The target is a PqqD family protein from Pseudomonadota.

Target sequence: MDGFMNAVTRFHRPRWVIARVIDDKTVLYQADSGEVFYLEGTAVAMWRWIAERDDFTMDDLAQAMSAAFAGDPDQMRAEIKTFIDDLVEQSLLHIGEAAACR

Starting nanobody, numbered sequentially along its chain: EVQLQASGGGLVQPGGSLRLSCAASGIRFDSYTFSWYRQAPGKQREVVATITPSGSTNYQDSVEGRFTISRDMAKNTVYLQMNSLKPEDTAVYFCNARHIHFKGREYWGQGTQVTVSS

This is the structural model for those sequences.
Amino acid sequence: MDGFMNAVTRFHRPRWVIARVIDDKTVLYQADSGEVFYLEGTAVAMWRWIAERDDFTMDDLAQAMSAAFAGDPDQMRAEIKTFIDDLVEQSLLHIGEAAACR
Amino acid sequence: EVQLQASGGGLVQPGGSLRLSCAASGIRFDSYTFSWYRQAPGKQREVVATITPSGSTNYQDSVEGRFTISRDMAKNTVYLQMNSLKPEDTAVYFCNARHIHFKGREYWGQGTQVTVSS
Repeated sequence: MDGFMNAVTRFHRPRWVIARVIDDKTVLYQADSGEVFYLEGTAVAMWRWIAERDDFTMDDLAQAMSAAFAGDPDQMRAEIKTFIDDLVEQSLLHIGEAAACR
Repeated sequence: EVQLQASGGGLVQPGGSLRLSCAASGIRFDSYTFSWYRQAPGKQREVVATITPSGSTNYQDSVEGRFTISRDMAKNTVYLQMNSLKPEDTAVYFCNARHIHFKGREYWGQGTQVTVSS
């Protein structure tokens, strides 16, 4: 699977990632690694959006966040890229293949 | 494995300068806020300077205007330029990396001694 990311790259949640929203906190559990992740700040809103979908592109998330949050669009886009990279690094997201476009 | 390697400390006379370096490995550099902390003998560790992934900086009042935090993204290194050093700046200096999205994910480097004395 390519590690390269671009505007057409699709992402999805693997089945072994478990998420719970408790009060104002989002906790992710990666069952394969046994690691627990506590999201905070804008990461909570981004994950909530991700959790409602089977798959998505970086542009999909960027459009959703620009509608929901005020601020510098370039800074928001950079934060989104960083968040996606972090999730992929921890196997909390996986990259889909181009074949899924059919 | 994550490692933060702090270096550049030493003995310097009042009014002198030092540049501390913190080389980071095993992390995605853009995903962390980096800080320099210091701890003088018998004192609590305190934050001195912070730099975010966007490049925003913050300084403790006592060092603002004298210290500058910066980074080199290509070398995965954070710097603290310390000018106009005073005896009260004497401390062990530590670099710290805190993940911007995952609460509690944080790493500390080994300290580097800075001594400002006649």

All structures and binding effects here are computed predictions, not measurements.

Trial 1 makes two replacements in the starting binder, R to Y at position 28 in CDR1 and R to V at position 105 in CDR3. The predicted binding verdict is strongly unfavorable. In the starting design, R28 forms salt bridges with the target's D86 and E89, and R105 forms one with the target's E35. Losing these charges is a plausible cause, but the variant cannot be placed reliably and neither replacement can be singled out. The starting design remains the incumbent.

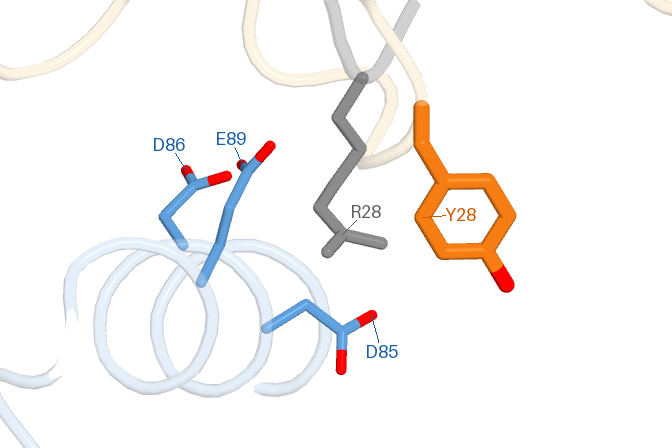
R to Y at position 28, laid onto the earlier pose near D85, D86 and E89, with the old side chain gray, the new one orange and target residues blue. These views use one predicted model apiece and draw its polar contacts as dashes; the text follows the consensus of the predictions, so the two can differ.

Trial 2 tries D to E at position 30 and K to E at position 103; binding rises, per the model. Binder residue 30 only grazes the target's T82 in either form. In CDR3, K103 sits near the target's like-charged K25, whereas E103 forms a salt bridge with it and keeps the backbone hydrogen bond to the target's Y38. This probably outweighs the new proximity to the target's acidic E40, although the paired replacements prevent firm credit. Both enter the new incumbent.

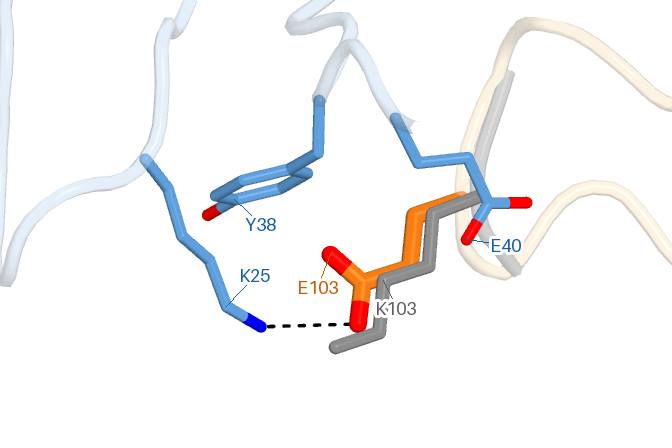
K to E at position 103, with the target's K25, Y38 and E40.

For the trial 3 variant, R to L at position 28, predicted binding deteriorates. Leucine rests against the target's D85 and E89 but cannot make arginine's salt bridges, and the binder's H99 also loses its hydrogen bond to the target's D86. Nonpolar contact seems a poor substitute for charge on this acidic helix, and R28 stays.

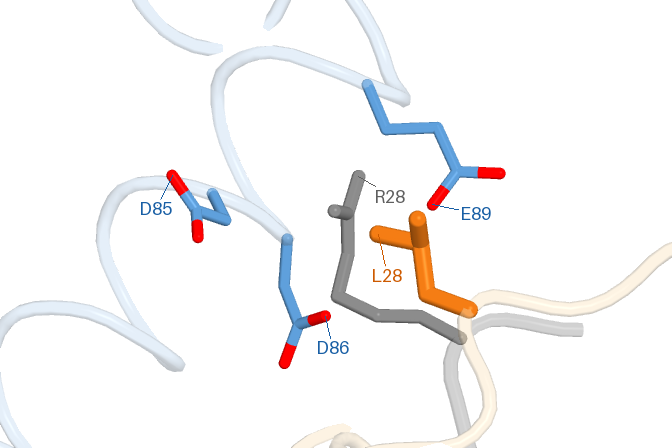
R to L at position 28, with the target's D85, D86 and E89.

Looking at trial 4, R to H at position 28 with F to R at position 102, the computed verdict is strongly unfavorable. No dependable pose emerges. The incumbent's F102, in CDR3, nestles among the target's F37, L39, L87 and neighboring residues, a largely hydrophobic site where a charge is likely costly. Mostly neutral histidine also gives up the charge at binder position 28, so either replacement could be responsible.

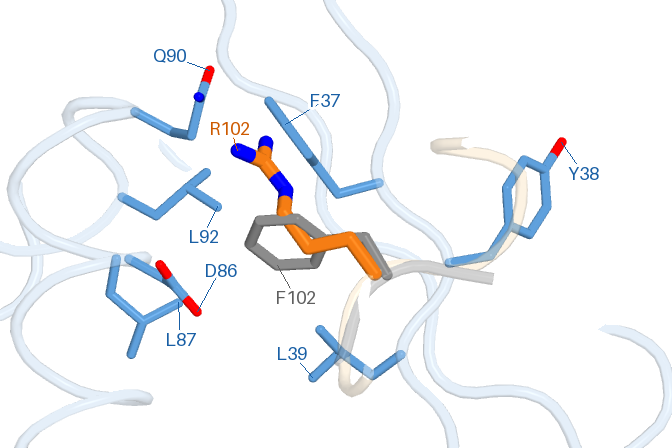
F to R at position 102, laid onto the earlier pose among the target's F37, L39, L87 and L92.

Trial 5 tests H to R at position 99 in CDR3; modelled binding drops sharply. The incumbent's H99 lies against the target's D86 and hydrogen-bonds to it. Arginine might seem a natural partner for aspartate, yet the variant has no trustworthy placement. The longer side chain may not fit beside the other binder residues gathered around D86.

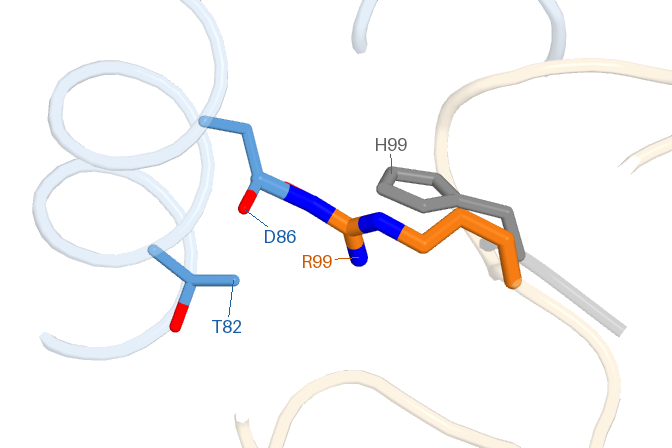
H to R at position 99, with the target's T82 and D86.

With S to L at position 31 in trial 6, binding is expected to deteriorate greatly. The binder's S31, in CDR1, hydrogen-bonds to the target's D86. Leucine removes the hydroxyl and adds nonpolar bulk beside a carboxylate. Either effect could matter, but the pose is too uncertain to tell.

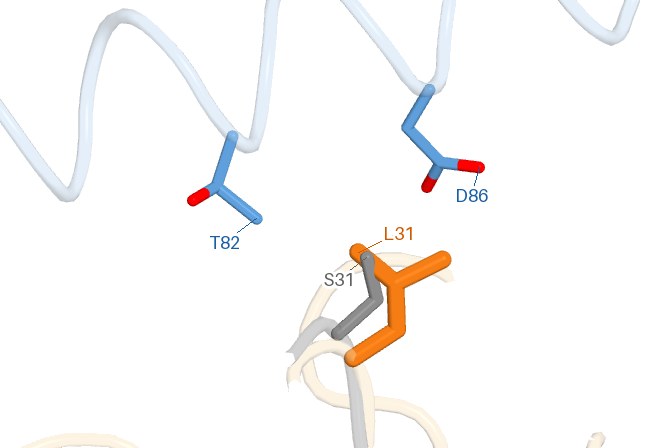
S to L at position 31, with the target's T82 and D86.

For trial 7, H to F at position 101 in CDR3, the predicted verdict is strongly favorable. Histidine touches the target's A43, T82 and F83 and hydrogen-bonds to D86. Phenylalanine gives up that bond, keeps the other contacts and the backbone hydrogen bond to the target's E40, and also reaches M46 and E79. A larger, nonpolar ring apparently fills this pocket between helices better, while the binder's R28, S31 and H99 still supply D86 with polar partners. This variant becomes the incumbent.

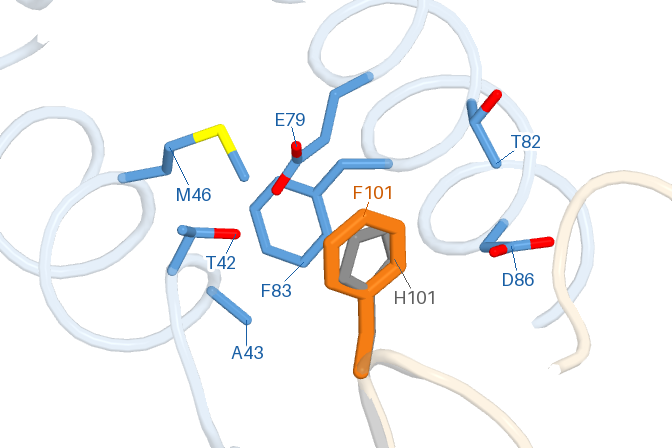
H to F at position 101, with the target's A43, M46, E79, T82, F83 and D86.

Trial 8 tries R to N at position 28; binding drops, according to the model. Short, neutral asparagine only brushes the target's D86, where arginine lies along D85 and E89 and pairs with D86 and E89. Polarity without reach or charge appears insufficient, and the incumbent stands.

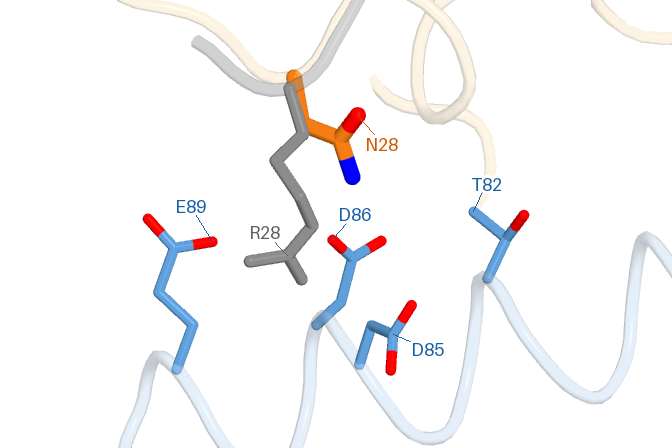
R to N at position 28, with the target's D85, D86 and E89.

For the trial 9 variant, S to H at position 31 with E to Y at position 103, predicted binding deteriorates greatly. The binder's H31 keeps a hydrogen bond to the target's D86 and adds contact with T82, but the binder's R28 loses its D86 salt bridge and its contact with D85, perhaps through crowding. At 103, tyrosine keeps the backbone bond and leans on the target's K25 without a salt bridge. Both ends of the interface lose a charge pairing, so the cost cannot be assigned to one replacement.

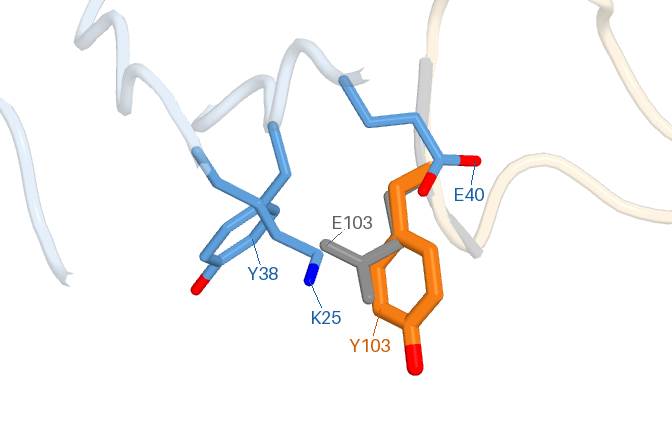
E to Y at position 103, with the target's K25, Y38 and E40.

Looking at trial 10, S to T at position 31 with E to Q at position 103, the modelled verdict is strongly unfavorable. Though both replacements are conservative, the binder finds no reliable pose. Threonine keeps a hydroxyl but adds a methyl group near the target's D86, and glutamine lacks the charge that pairs with the target's K25. Tight space, lost charge or both could account for the result.

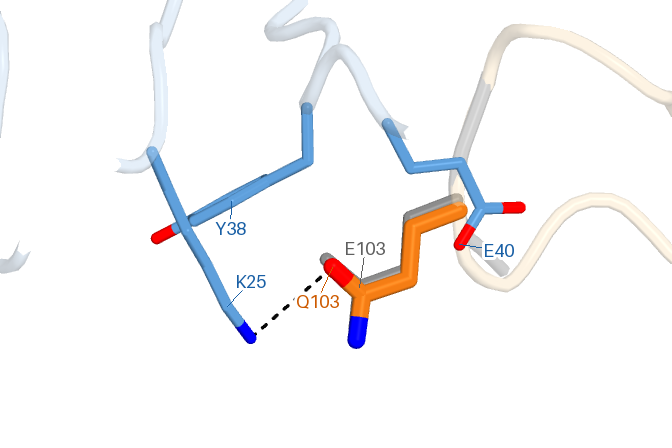
E to Q at position 103, with the target's K25, Y38 and E40.

Trial 11 tests R to V at position 28; computed binding falls steeply. Valine makes only glancing contact with the target's D86 and E89. Like leucine and asparagine it forfeits the salt bridges, though the contacts do not clearly explain the size of this loss.

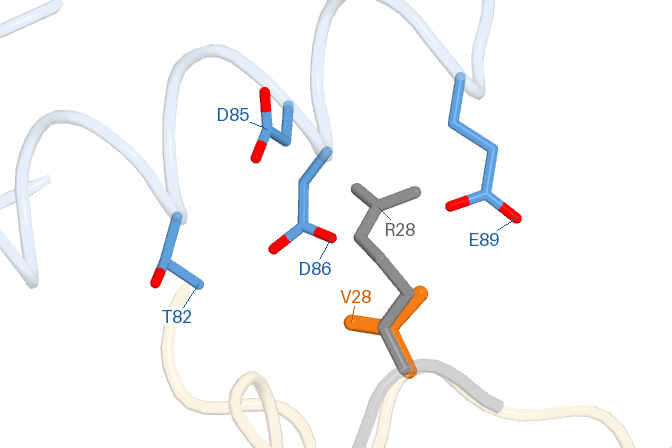
R to V at position 28, with the target's D85, D86 and E89.

With R to H at position 28 and R to Y at position 105 in trial 12, binding is predicted to deteriorate greatly. The binder's H28 merely skims the target's T82 and D86. Its Y105 still rests on the target's F37, as arginine does, but has no salt bridge to E35. The result fits a need for positive charge, without showing how much position 105 contributes alone.

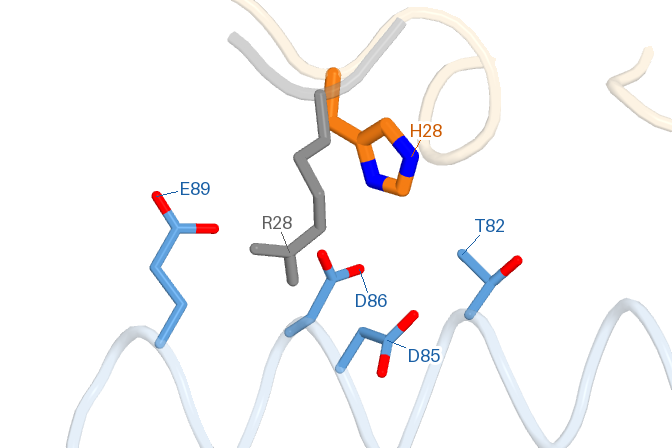
R to H at position 28, with the target's T82, D85, D86 and E89.

For trial 13, F to M at position 101, the predicted verdict is strongly unfavorable. Methionine retains the backbone bond to the target's E40 and contacts with A43, M46 and F83, but loses E79 and T82. Hydrophobicity alone seems inadequate: a slender, flexible chain covers less of the pocket than a broad ring. F101 stays.

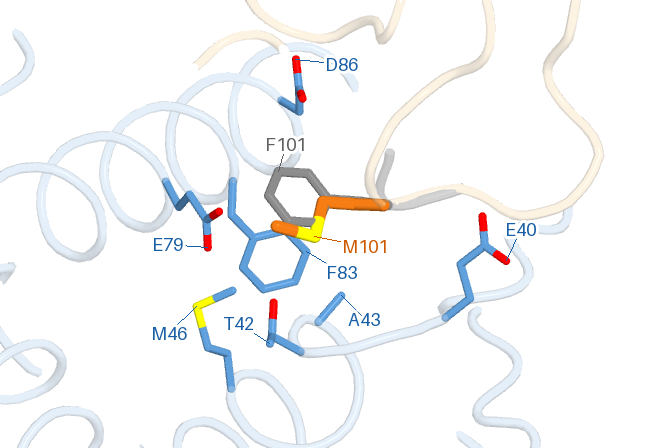
F to M at position 101, with the target's E40, A43, M46, E79 and F83.

Trial 14 tries F to L at position 101 and F to M at position 102; binding drops sharply, per the model. The variant cannot be positioned with confidence. Both side chains remain hydrophobic, but the binder loses the rings that meet the target's F83 and F37. Poorer filling is a reasonable inference, with each replacement's share unknown.

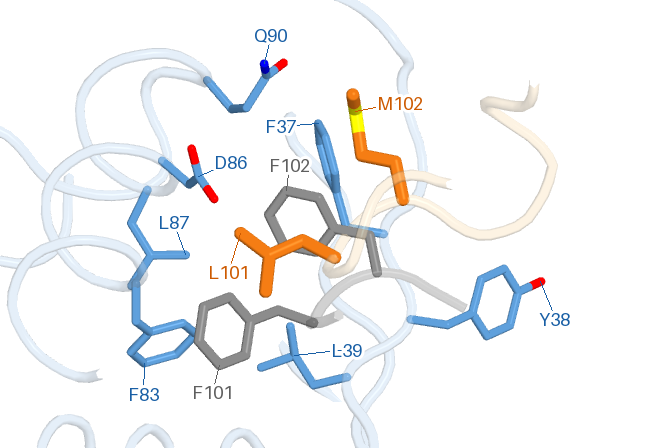
F to L at position 101 and F to M at position 102, with the target's F37, L39, F83 and L87.

For the trial 15 variant, R to W at position 28 with F to M at position 101, expected binding deteriorates greatly. The pose is unresolved. Methionine at 101 is already costly alone, and tryptophan, which cannot form salt bridges with the target's D86 and E89, brings no evident rescue.

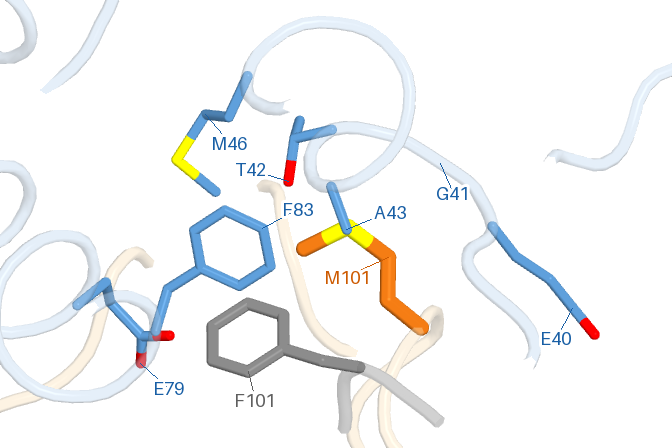
F to M at position 101, with the target's A43, M46, E79 and F83.

Looking at trial 16, E to L at position 30, the predicted verdict is neutral. Both side chains barely reach the target's T82, so this binder position appears peripheral. That supports, without proving, position 103 as the source of the gain in trial 2. The incumbent keeps E30.

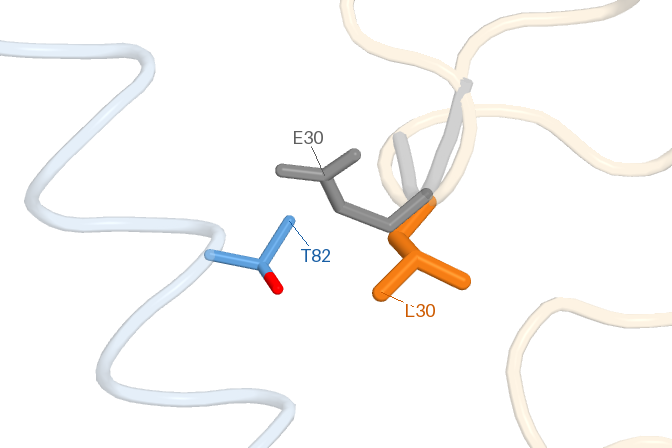
E to L at position 30, with the target's T82.

Trial 17 tests S to K at position 54 and F to K at position 101; modelled binding falls steeply. No credible pose results. The incumbent's S54, in CDR2, touches the target's Q75. Lysine at 101 would trade the ring for a charged chain beside the target's M46 and F83, a likely penalty even with E79 nearby, but the effect at 54 cannot be separated.

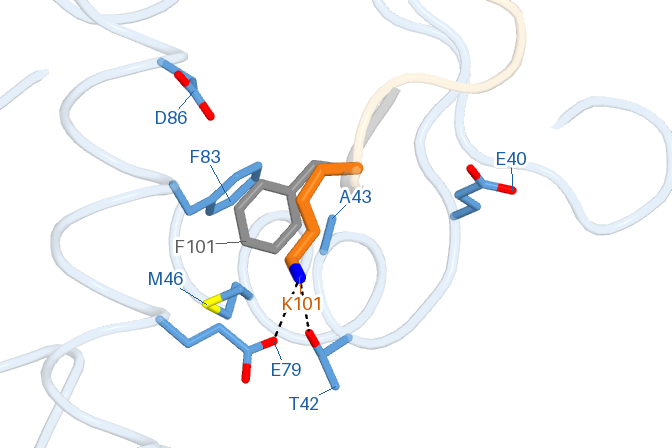
F to K at position 101, with the target's A43, M46, E79 and F83.

The best design is the trial 7 incumbent, carrying D to E at position 30, H to F at position 101 and K to E at position 103. It has a confidently modelled interface and is predicted to bind far better than the start.

Final sequence: EVQLQASGGGLVQPGGSLRLSCAASGIRFESYTFSWYRQAPGKQREVVATITPSGSTNYQDSVEGRFTISRDMAKNTVYLQMNSLKPEDTAVYFCNARHIFFEGREYWGQGTQVTVSS

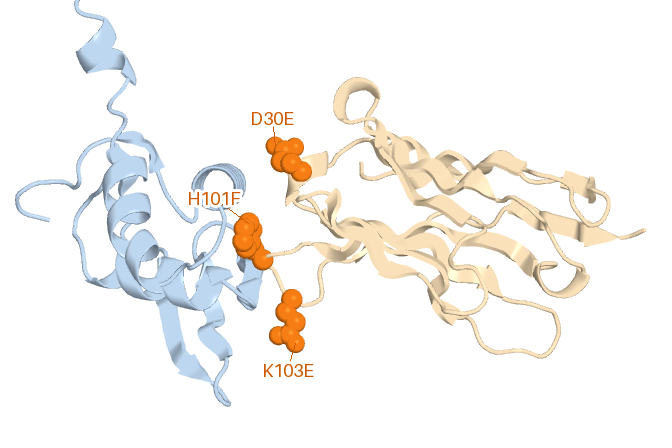
The final complex, target pale blue and binder pale orange, with side chains that differ from the start as orange spheres.

Against this target, the predictions favor an aromatic core bordered by complementary charges. Phenylalanine at binder position 101 suits the pocket around the target's A43, M46 and F83, and phenylalanine at 102 covers F37, L39 and L87. Backbone hydrogen bonds from binder positions 101 and 103 tie CDR3 to the target's E40 and Y38. The acidic helix favors arginine at binder position 28, with serine at 31 and histidine at 99 bonding to the target's D86. Glutamate at 103 and arginine at 105 complement the target's K25 and E35, although the evidence for these two, as for position 102, comes only from paired replacements. Position 30 appears tolerant. The predictions argue against losing the charge at 28, enlarging 31 or 99, and exchanging either core ring for an aliphatic or charged side chain.